Mutating a nanobody against a bacterial DUF1330 domain-containing protein

Target sequence: MAAYAVAHMRQATMGPQIVEYLHRIDATLEPFGGRFLVHGGDVEVIENDWPGHLIIIEFPDRQHVHGWYNSPAYQAILALRTDNSEADVVFVDGVEHPHKATDVLEQSPDQGSIGR

Starting nanobody, numbered sequentially rather than by an antibody scheme: EVQLVESGGGLVQPGGSLRLSCAASGRDFSTLNLAWYRQAPGKGRELVAGITRNRGRLYADSVKGRFTISRDNAKNTLYLQMNSLRPEDTAVYYCAARVGPIYFFALVLAPSWDYWGQGTLVTVSS

Predicted starting complex, target first:
Amino acid sequence: MAAYAVAHMRQATMGPQIVEYLHRIDATLEPFGGRFLVHGGDVEVIENDWPGHLIIIEFPDRQHVHGWYNSPAYQAILALRTDNSEADVVFVDGVEHPHKATDVLEQSPDQGSIGR
Amino acid sequence: EVQLVESGGGLVQPGGSLRLSCAASGRDFSTLNLAWYRQAPGKGRELVAGITRNRGRLYADSVKGRFTISRDNAKNTLYLQMNSLRPEDTAVYYCAARVGPIYFFALVLAPSWDYWGQGTLVTVSS
């Protein structure tokens, strides 16, 4: 089940550090199967307001997202981005297919069980 | 056609503040990606800050934490709030605009801005 690193980027400083980050990030992603699906393209706001830009990186699963993020290679470049941007970053799981919209109305058998 | 007119430049002491304005006309302001550039005597023109039509903001490293770009689509106006001014900020400041969709980071790498203002002089000295 695919998982995603999602960033809502509102601001960045363009300088040597962000440029270095952009040059080095692909190499950190490759061992974990990460690939950009969205990288700061134009946003067409259809309803309400959504200031900023979106970045989405797809991974094979949640474990690969965490493996990438906590890897020595990514941690070595992390501050180049976090010191030079304002963004909210989350990890989120995709869904298993086939998937119907009404599937979200059902309780997950595993979500409420701890210690069982 | 877009017309851009800067204002708000002047003489200020180091550590002072100024707010530049750029009034735009001639096209729907909400479709514009906008930027401030500056040119010091004897130097090339450099990006100071940009703001996409989606309000993503990008700053040159030299102004990080001191300058704030903003836009007011209701007033068709781009702003640059400049705080903690230094002598090296002395330059003619230009407003620039580009129509259409743009990648956030391409804002600084787009070599052709479609429209430019005439500039406003900022002098920072004791």
């Amino acid at each position: 089940m695919a998982a995603y690193a999602v960033a809502h980027m509102r601001q960045a400083t363009m300088g040597p550090q962000i440029v270095e980050y952009l040059h080095r990030i692909d190499a950190t992603l490759e061992p974990f199967g990460g690939r950009f699906l969205v990288h700061g393209g134009d946003v067409e706001v259809i309803e309400n307001d959504w200031p900023g830009h979106l970045i989405i990186i797809e991974f094979p699963d949640r474990q690969h997202v965490h493996g990438w993020y906590n890897s020595p290679a990514y941690q070595a470049i992390l501050a180049l981005r976090t010191d030079n941007s304002e963004a909210d970053v989350v990890f989120v799981d995709g869904v298993e297919h086939p998937h119907k919209a009404t599937d979200v109305l059902e309780q997950s058998p595993d979500q409420g069980s701890i210690g069982r | 056609e877009v017309q851009l007119v800067e204002s708000g430049g002047g003489l200020v002491q180091p550590g002072g503040s100024l707010r530049l304005s750029c009034a735009a006309s001639g096209r729907d302001f909400s479709t514009l990606n906008l930027a401030w550039y500056r040119q010091a005597p004897g130097k090339g023109r450099e990006l100071v800050a940009g703001i996409t039509r989606n309000r993503g903001r990008l700053y040159a490293d030299s102004v990080k934490g001191r300058f704030t770009i903003s836009r007011d689509n209701a007033k068709n106006t781009l702003y640059l709030q400049m705080n903690s001014l230094r002598p090296e900020d002395t330059a003619v400041y230009y407003c620039a605009a580009r129509v259409g969709p743009i990648y956030f980071f391409a804002l600084v790498l787009a070599p052709s801005w479609d429209y430019w203002g005439q500039g406003t002089l900022v002098t920072v000295s004791s």

Every structure and effect described here comes from comparing computed models of the complex, not from measurement.

1. Suppose we can only afford mutations that improve binding: does V108A, in the binder's CDR3, qualify? Result: it does; predicted binding goes up. Valine rests against the target's M14, and the smaller alanine still reaches it. Elsewhere, the binder's N54 moves its hydrogen bond from the backbone of target V43 to that of G52 and leaves H53, while binder R57 loses its salt bridge to target E86. These shifts do not clearly explain the gain. V108A is carried forward.

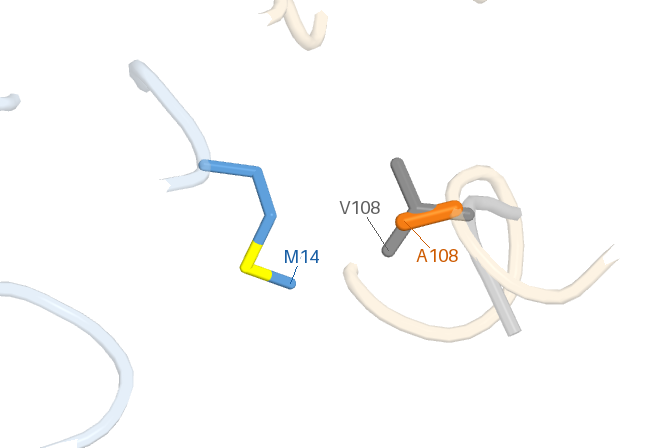
V108A beside target M14, with the old side chain in gray, the new one in orange and the target in blue. In every panel, a dashed line is a polar contact in that particular model; the text goes by what most predictions agree on, which may be fewer bonds.

2. Does the variant with N54Y, in CDR2, hold the target more tightly than the running best? Result: no; modelled binding is far weaker. Asparagine lies against the target's V43 and hydrogen-bonds through its side chain to the backbone of G52. Tyrosine keeps the separate main-chain bond to G52 and spreads onto D42 and H53, but gives up the side-chain bond. The binder's F104 also loses touch with target M9 and Q11, suggesting that the added ring disturbs packing nearby. N54 stays.

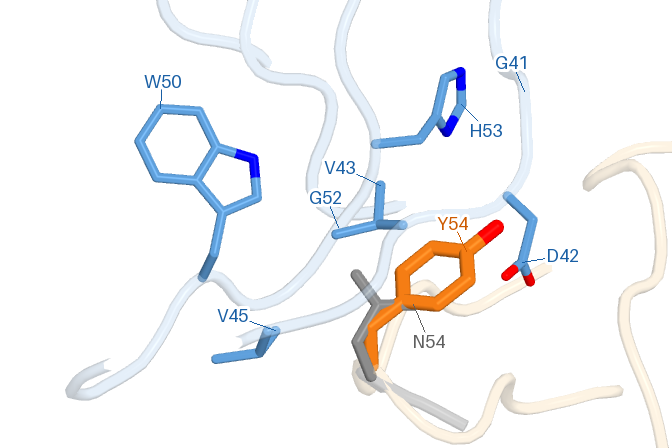
N54Y among target residues including D42, V43, G52 and H53.

3. How does G56H, in CDR2, change affinity for the target? Result: it is predicted to lower it sharply. Glycine only grazes the target's R10, G52 and H53. With histidine, the complex cannot be modelled reliably, so its contacts are unknown. Perhaps there is no room for a side chain, or the loop needs a backbone shape that glycine adopts most easily. G56 stays.

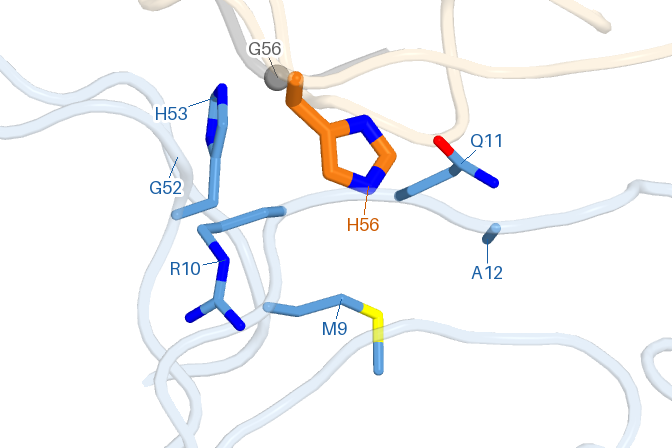
G56H with target residues including R10, G52 and H53.

4. Weaker or stronger: the binder with L58W, in CDR2? Result: weaker, by prediction. Leucine nestles against the target's A12 and M14, whereas tryptophan meets only M14. The binder's F104 and F105 pick up contacts, but F104 leaves target Q11, and binder D61 loses its main-chain bond to M14. The broad indole may fit this spot less well than a compact aliphatic group. Leucine is retained.

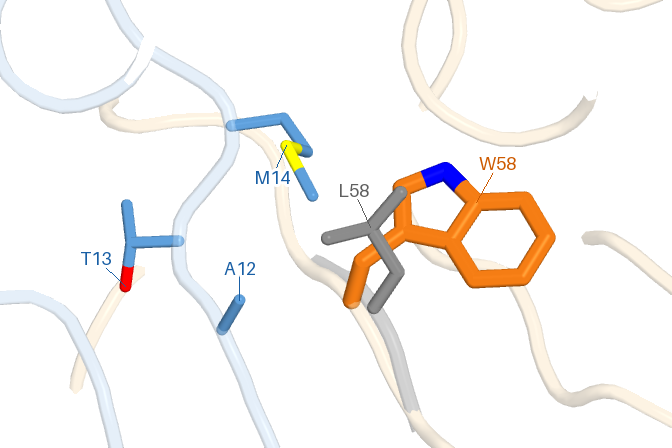
L58W next to target A12, T13 and M14.

5. Does R53I, in CDR2, compromise recognition of the target? Result: yes, predicted recognition suffers. Arginine forms a salt bridge with the target's D42 and leans on E44. Isoleucine, shorter and uncharged, makes no lasting contact, and a hydrogen bond gained between binder K64 and target N84 does not compensate. This acidic loop appears to favor a long, positive partner. R53 stays.

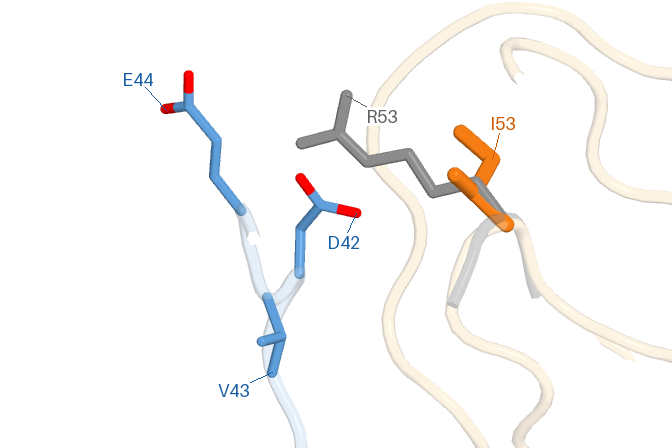
R53I alongside target D42, V43 and E44.

6. Could F105W, in CDR3, strengthen the binder's grip on the target? Result: yes, it is expected to boost binding. Phenylalanine touches the target's A12, M14 and I18. Tryptophan keeps the first two and trades I18 for M9 and H39, so its larger ring plausibly covers this mostly nonpolar patch better. Meanwhile, binder R57 regains its salt bridge to target E86, and binder L58 slips off A12. Framework residue D61 shifts from target T13 and M14 to G15 and P16. F105W joins V108A in the running best.

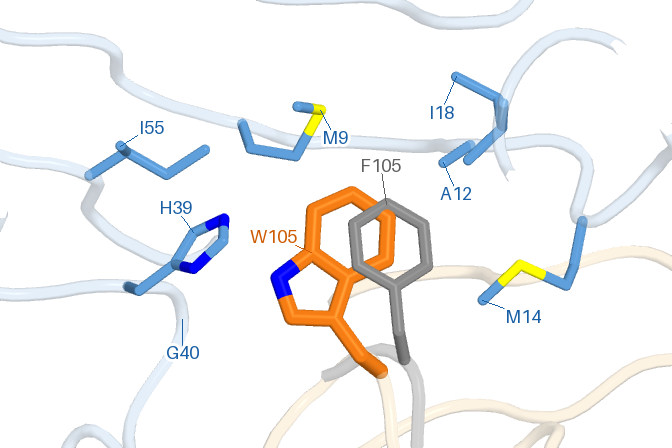
F105W amid target residues including M9, A12, M14, I18 and H39.

7. If only improvements earn a place, does R55E, in CDR2, earn one? Result: it doesn't; predicted binding is about level. Arginine pairs with the target's D49 and lies against P51, while glutamate merely brushes R10 and P51. Binder Y59 also loses its contact with target Q11. Since reversing the charge costs so little, this salt bridge probably contributes little, as is common for ion pairs exposed to water. R55 is kept.

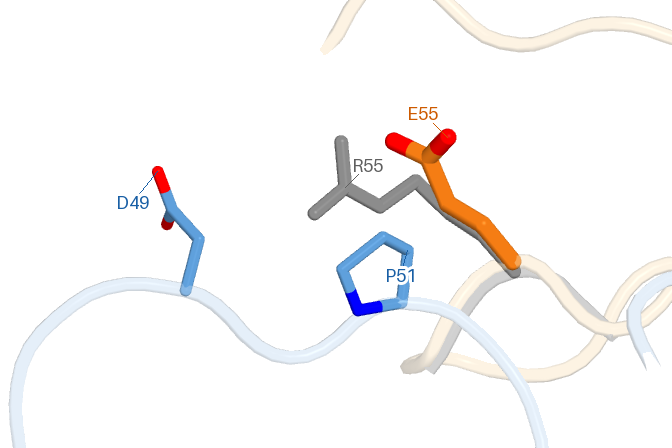
R55E near target D49 and P51.

8. Does the G56Q variant, altered in CDR2, bind more tightly than the running best? Result: no; computed binding is much weaker. Glycine again just skims the target's R10, G52 and H53, and glutamine yields no trustworthy arrangement of the complex. A flexible side chain thus fares as badly as the histidine ring, which fits a need for glycine's small size or backbone freedom without telling us which. Glycine remains.

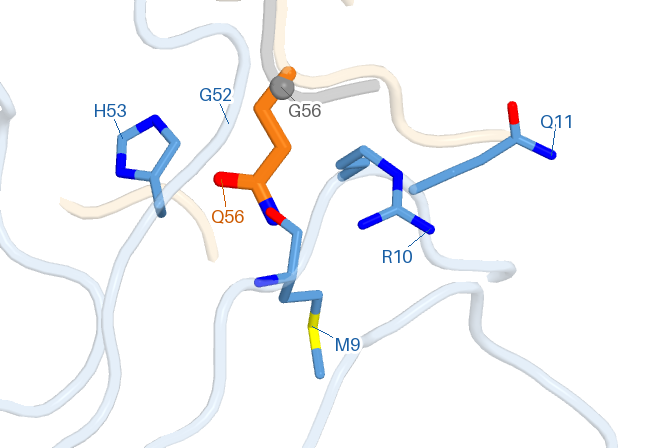
G56Q with target M9, R10, Q11, G52 and H53.

9. What does Y103G, in CDR3, do to affinity? Result: the prediction is that it raises it. Tyrosine sits against the target's G41, whereas glycine makes only glancing contact with G40, G41 and D42. The binder's W105, however, now reaches target I18. Removing the ring may let CDR3 settle and seat its tryptophan better, so a residue can matter through its neighbors. Y103G is carried forward with V108A and F105W.

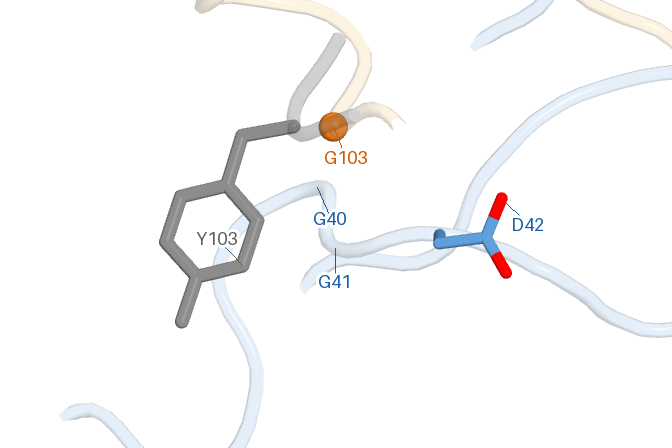
Y103G beside target G40, G41 and D42.

10. Is the binder weaker or stronger with F104S, in CDR3? Result: far weaker in the model. Phenylalanine spans the target's M9, Q11, A12, G40 and H53. Serine preserves the main-chain hydrogen bond to G40 but otherwise meets only H53, and binder T52 loses its hydrogen bond to that histidine. The ring seems to be a central anchor, filling space that a small polar group cannot. F104 stays.

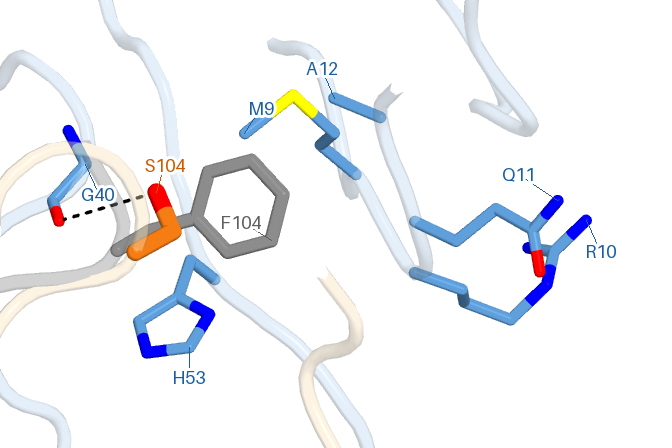
F104S among target residues including M9, Q11, A12, G40 and H53.

11. Does Y59W, in CDR2, impair recognition of the target? Result: yes, it is predicted to. Both residues lie against the target's Q11 and make main-chain hydrogen bonds with A12 and M14, so the local contacts do not explain the drop. Farther off, binder R57 loses its salt bridge to target E86, and binder W105 loses A12. The larger ring may nudge its surroundings out of place. Tyrosine is retained.

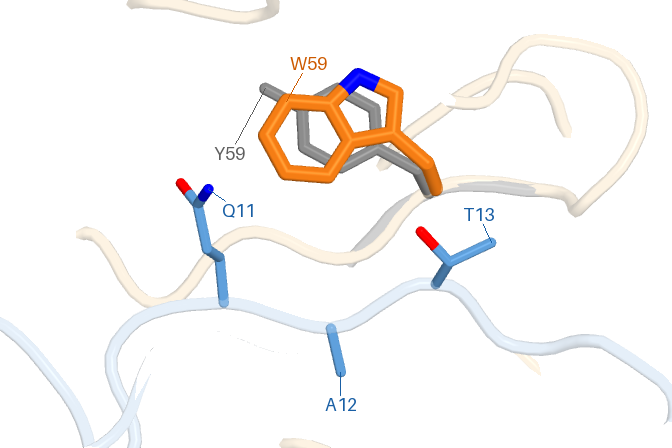
Y59W alongside target Q11, A12 and T13.

12. Could T52L, in CDR2, boost binding? Result: no, it is expected to reduce it. Threonine both touches and hydrogen-bonds to the target's H53, on a strand. Leucine lacks the hydroxyl and finds no stable contact. The binder's N54 also loses target V43 and its main-chain bond to G52, and binder F104 loses M9. A small polar residue probably suits this spot and helps position its neighbors. T52 stays.

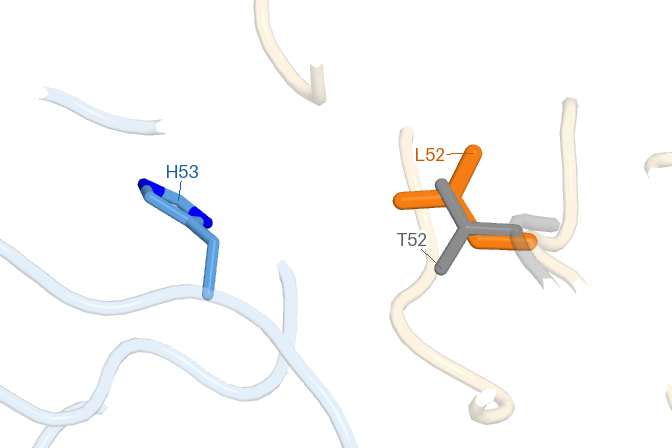
T52L next to target H53.

13. With a budget only for tighter binders, does W105D, in CDR3, make the cut? Result: it doesn't; predicted binding falls steeply. Tryptophan covers the target's M9, A12, M14 and I18, while aspartate leaves them all and scarcely reaches H39 and G40. A short, charged group is a poor partner for these nonpolar side chains. Together with the phenylalanine comparison, this suggests that broad hydrophobic coverage is what counts here. W105 is kept.

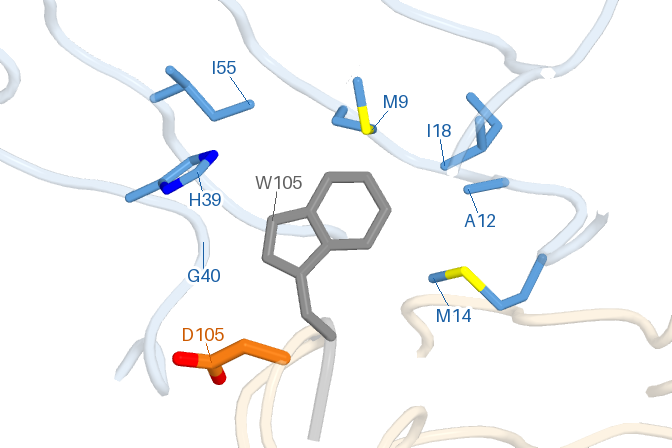
W105D with target residues including M9, A12, M14, I18, H39 and G40.

14. Does L58I, in CDR2, give tighter binding than the running best? Result: no; modelled binding is essentially unchanged. Leucine now touches only the target's M14. Isoleucine touches A12 instead, while binder W105 gives up that same residue. The two isomers are alike in size and hydrophobicity, and apparently serve about equally well. Leucine remains.

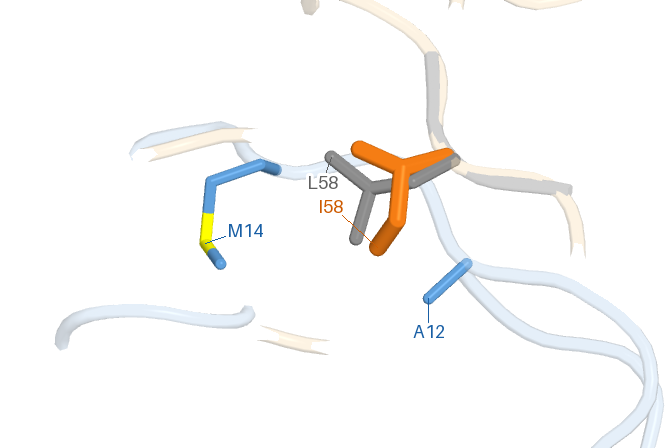
L58I beside target A12 and M14.

15. How does L58D, in CDR2, affect affinity? Result: it lowers the predicted affinity. Aspartate replaces leucine's nonpolar contact with target M14 by a hydrogen bond to that residue's backbone. The binder's W105 shifts too, leaving target A12 and I18 for L22 and a bond to the backbone of H39. The new hydrogen bonds probably do not repay the lost packing and the cost of drawing a charge out of water. L58 stays.

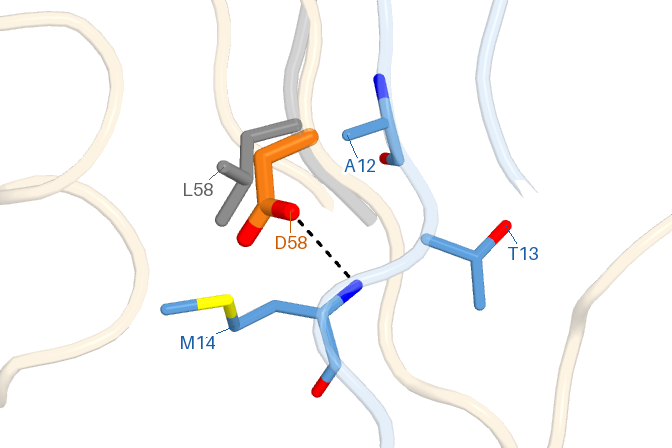
L58D near target A12, T13 and M14.

The best design in the series combines V108A, Y103G and F105W, and is predicted to bind far better than the start, with a confidently modelled interface. Its sequence is: EVQLVESGGGLVQPGGSLRLSCAASGRDFSTLNLAWYRQAPGKGRELVAGITRNRGRLYADSVKGRFTISRDNAKNTLYLQMNSLRPEDTAVYYCAARVGPIGFWALALAPSWDYWGQGTLVTVSS

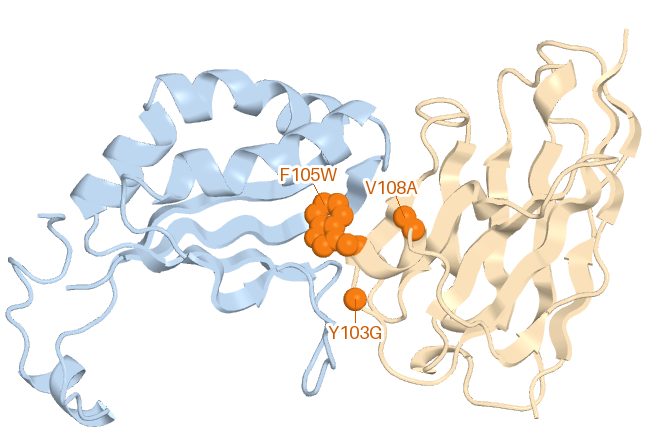
The whole final complex, with the target in pale blue, the binder in pale orange and the side chains that differ from the start as orange spheres.

What, then, does this target want from a binder? In CDR3, the predictions favor two aromatic anchors: F104 against the target's M9, Q11, A12, G40 and H53, and W105 over its M9, A12, M14 and I18. Near these anchors they prefer small residues, glycine at 103 and alanine at 108.

In CDR2, the backbones of R57 and Y59 pair with the target's R10, A12 and M14. Around that pairing, the predictions favor threonine's hydroxyl at 52 for target H53, a positive charge at 53 for target D42, and asparagine at 54 for the backbone of target G52. They also favor glycine at 56, leucine or isoleucine at 58, and tyrosine at 59, while the charge at 55 appears to matter little. They argue against small polar replacements for the anchors, against bulkier residues at binder positions 52, 54, 56, 58 and 59, and against a negative charge at 58.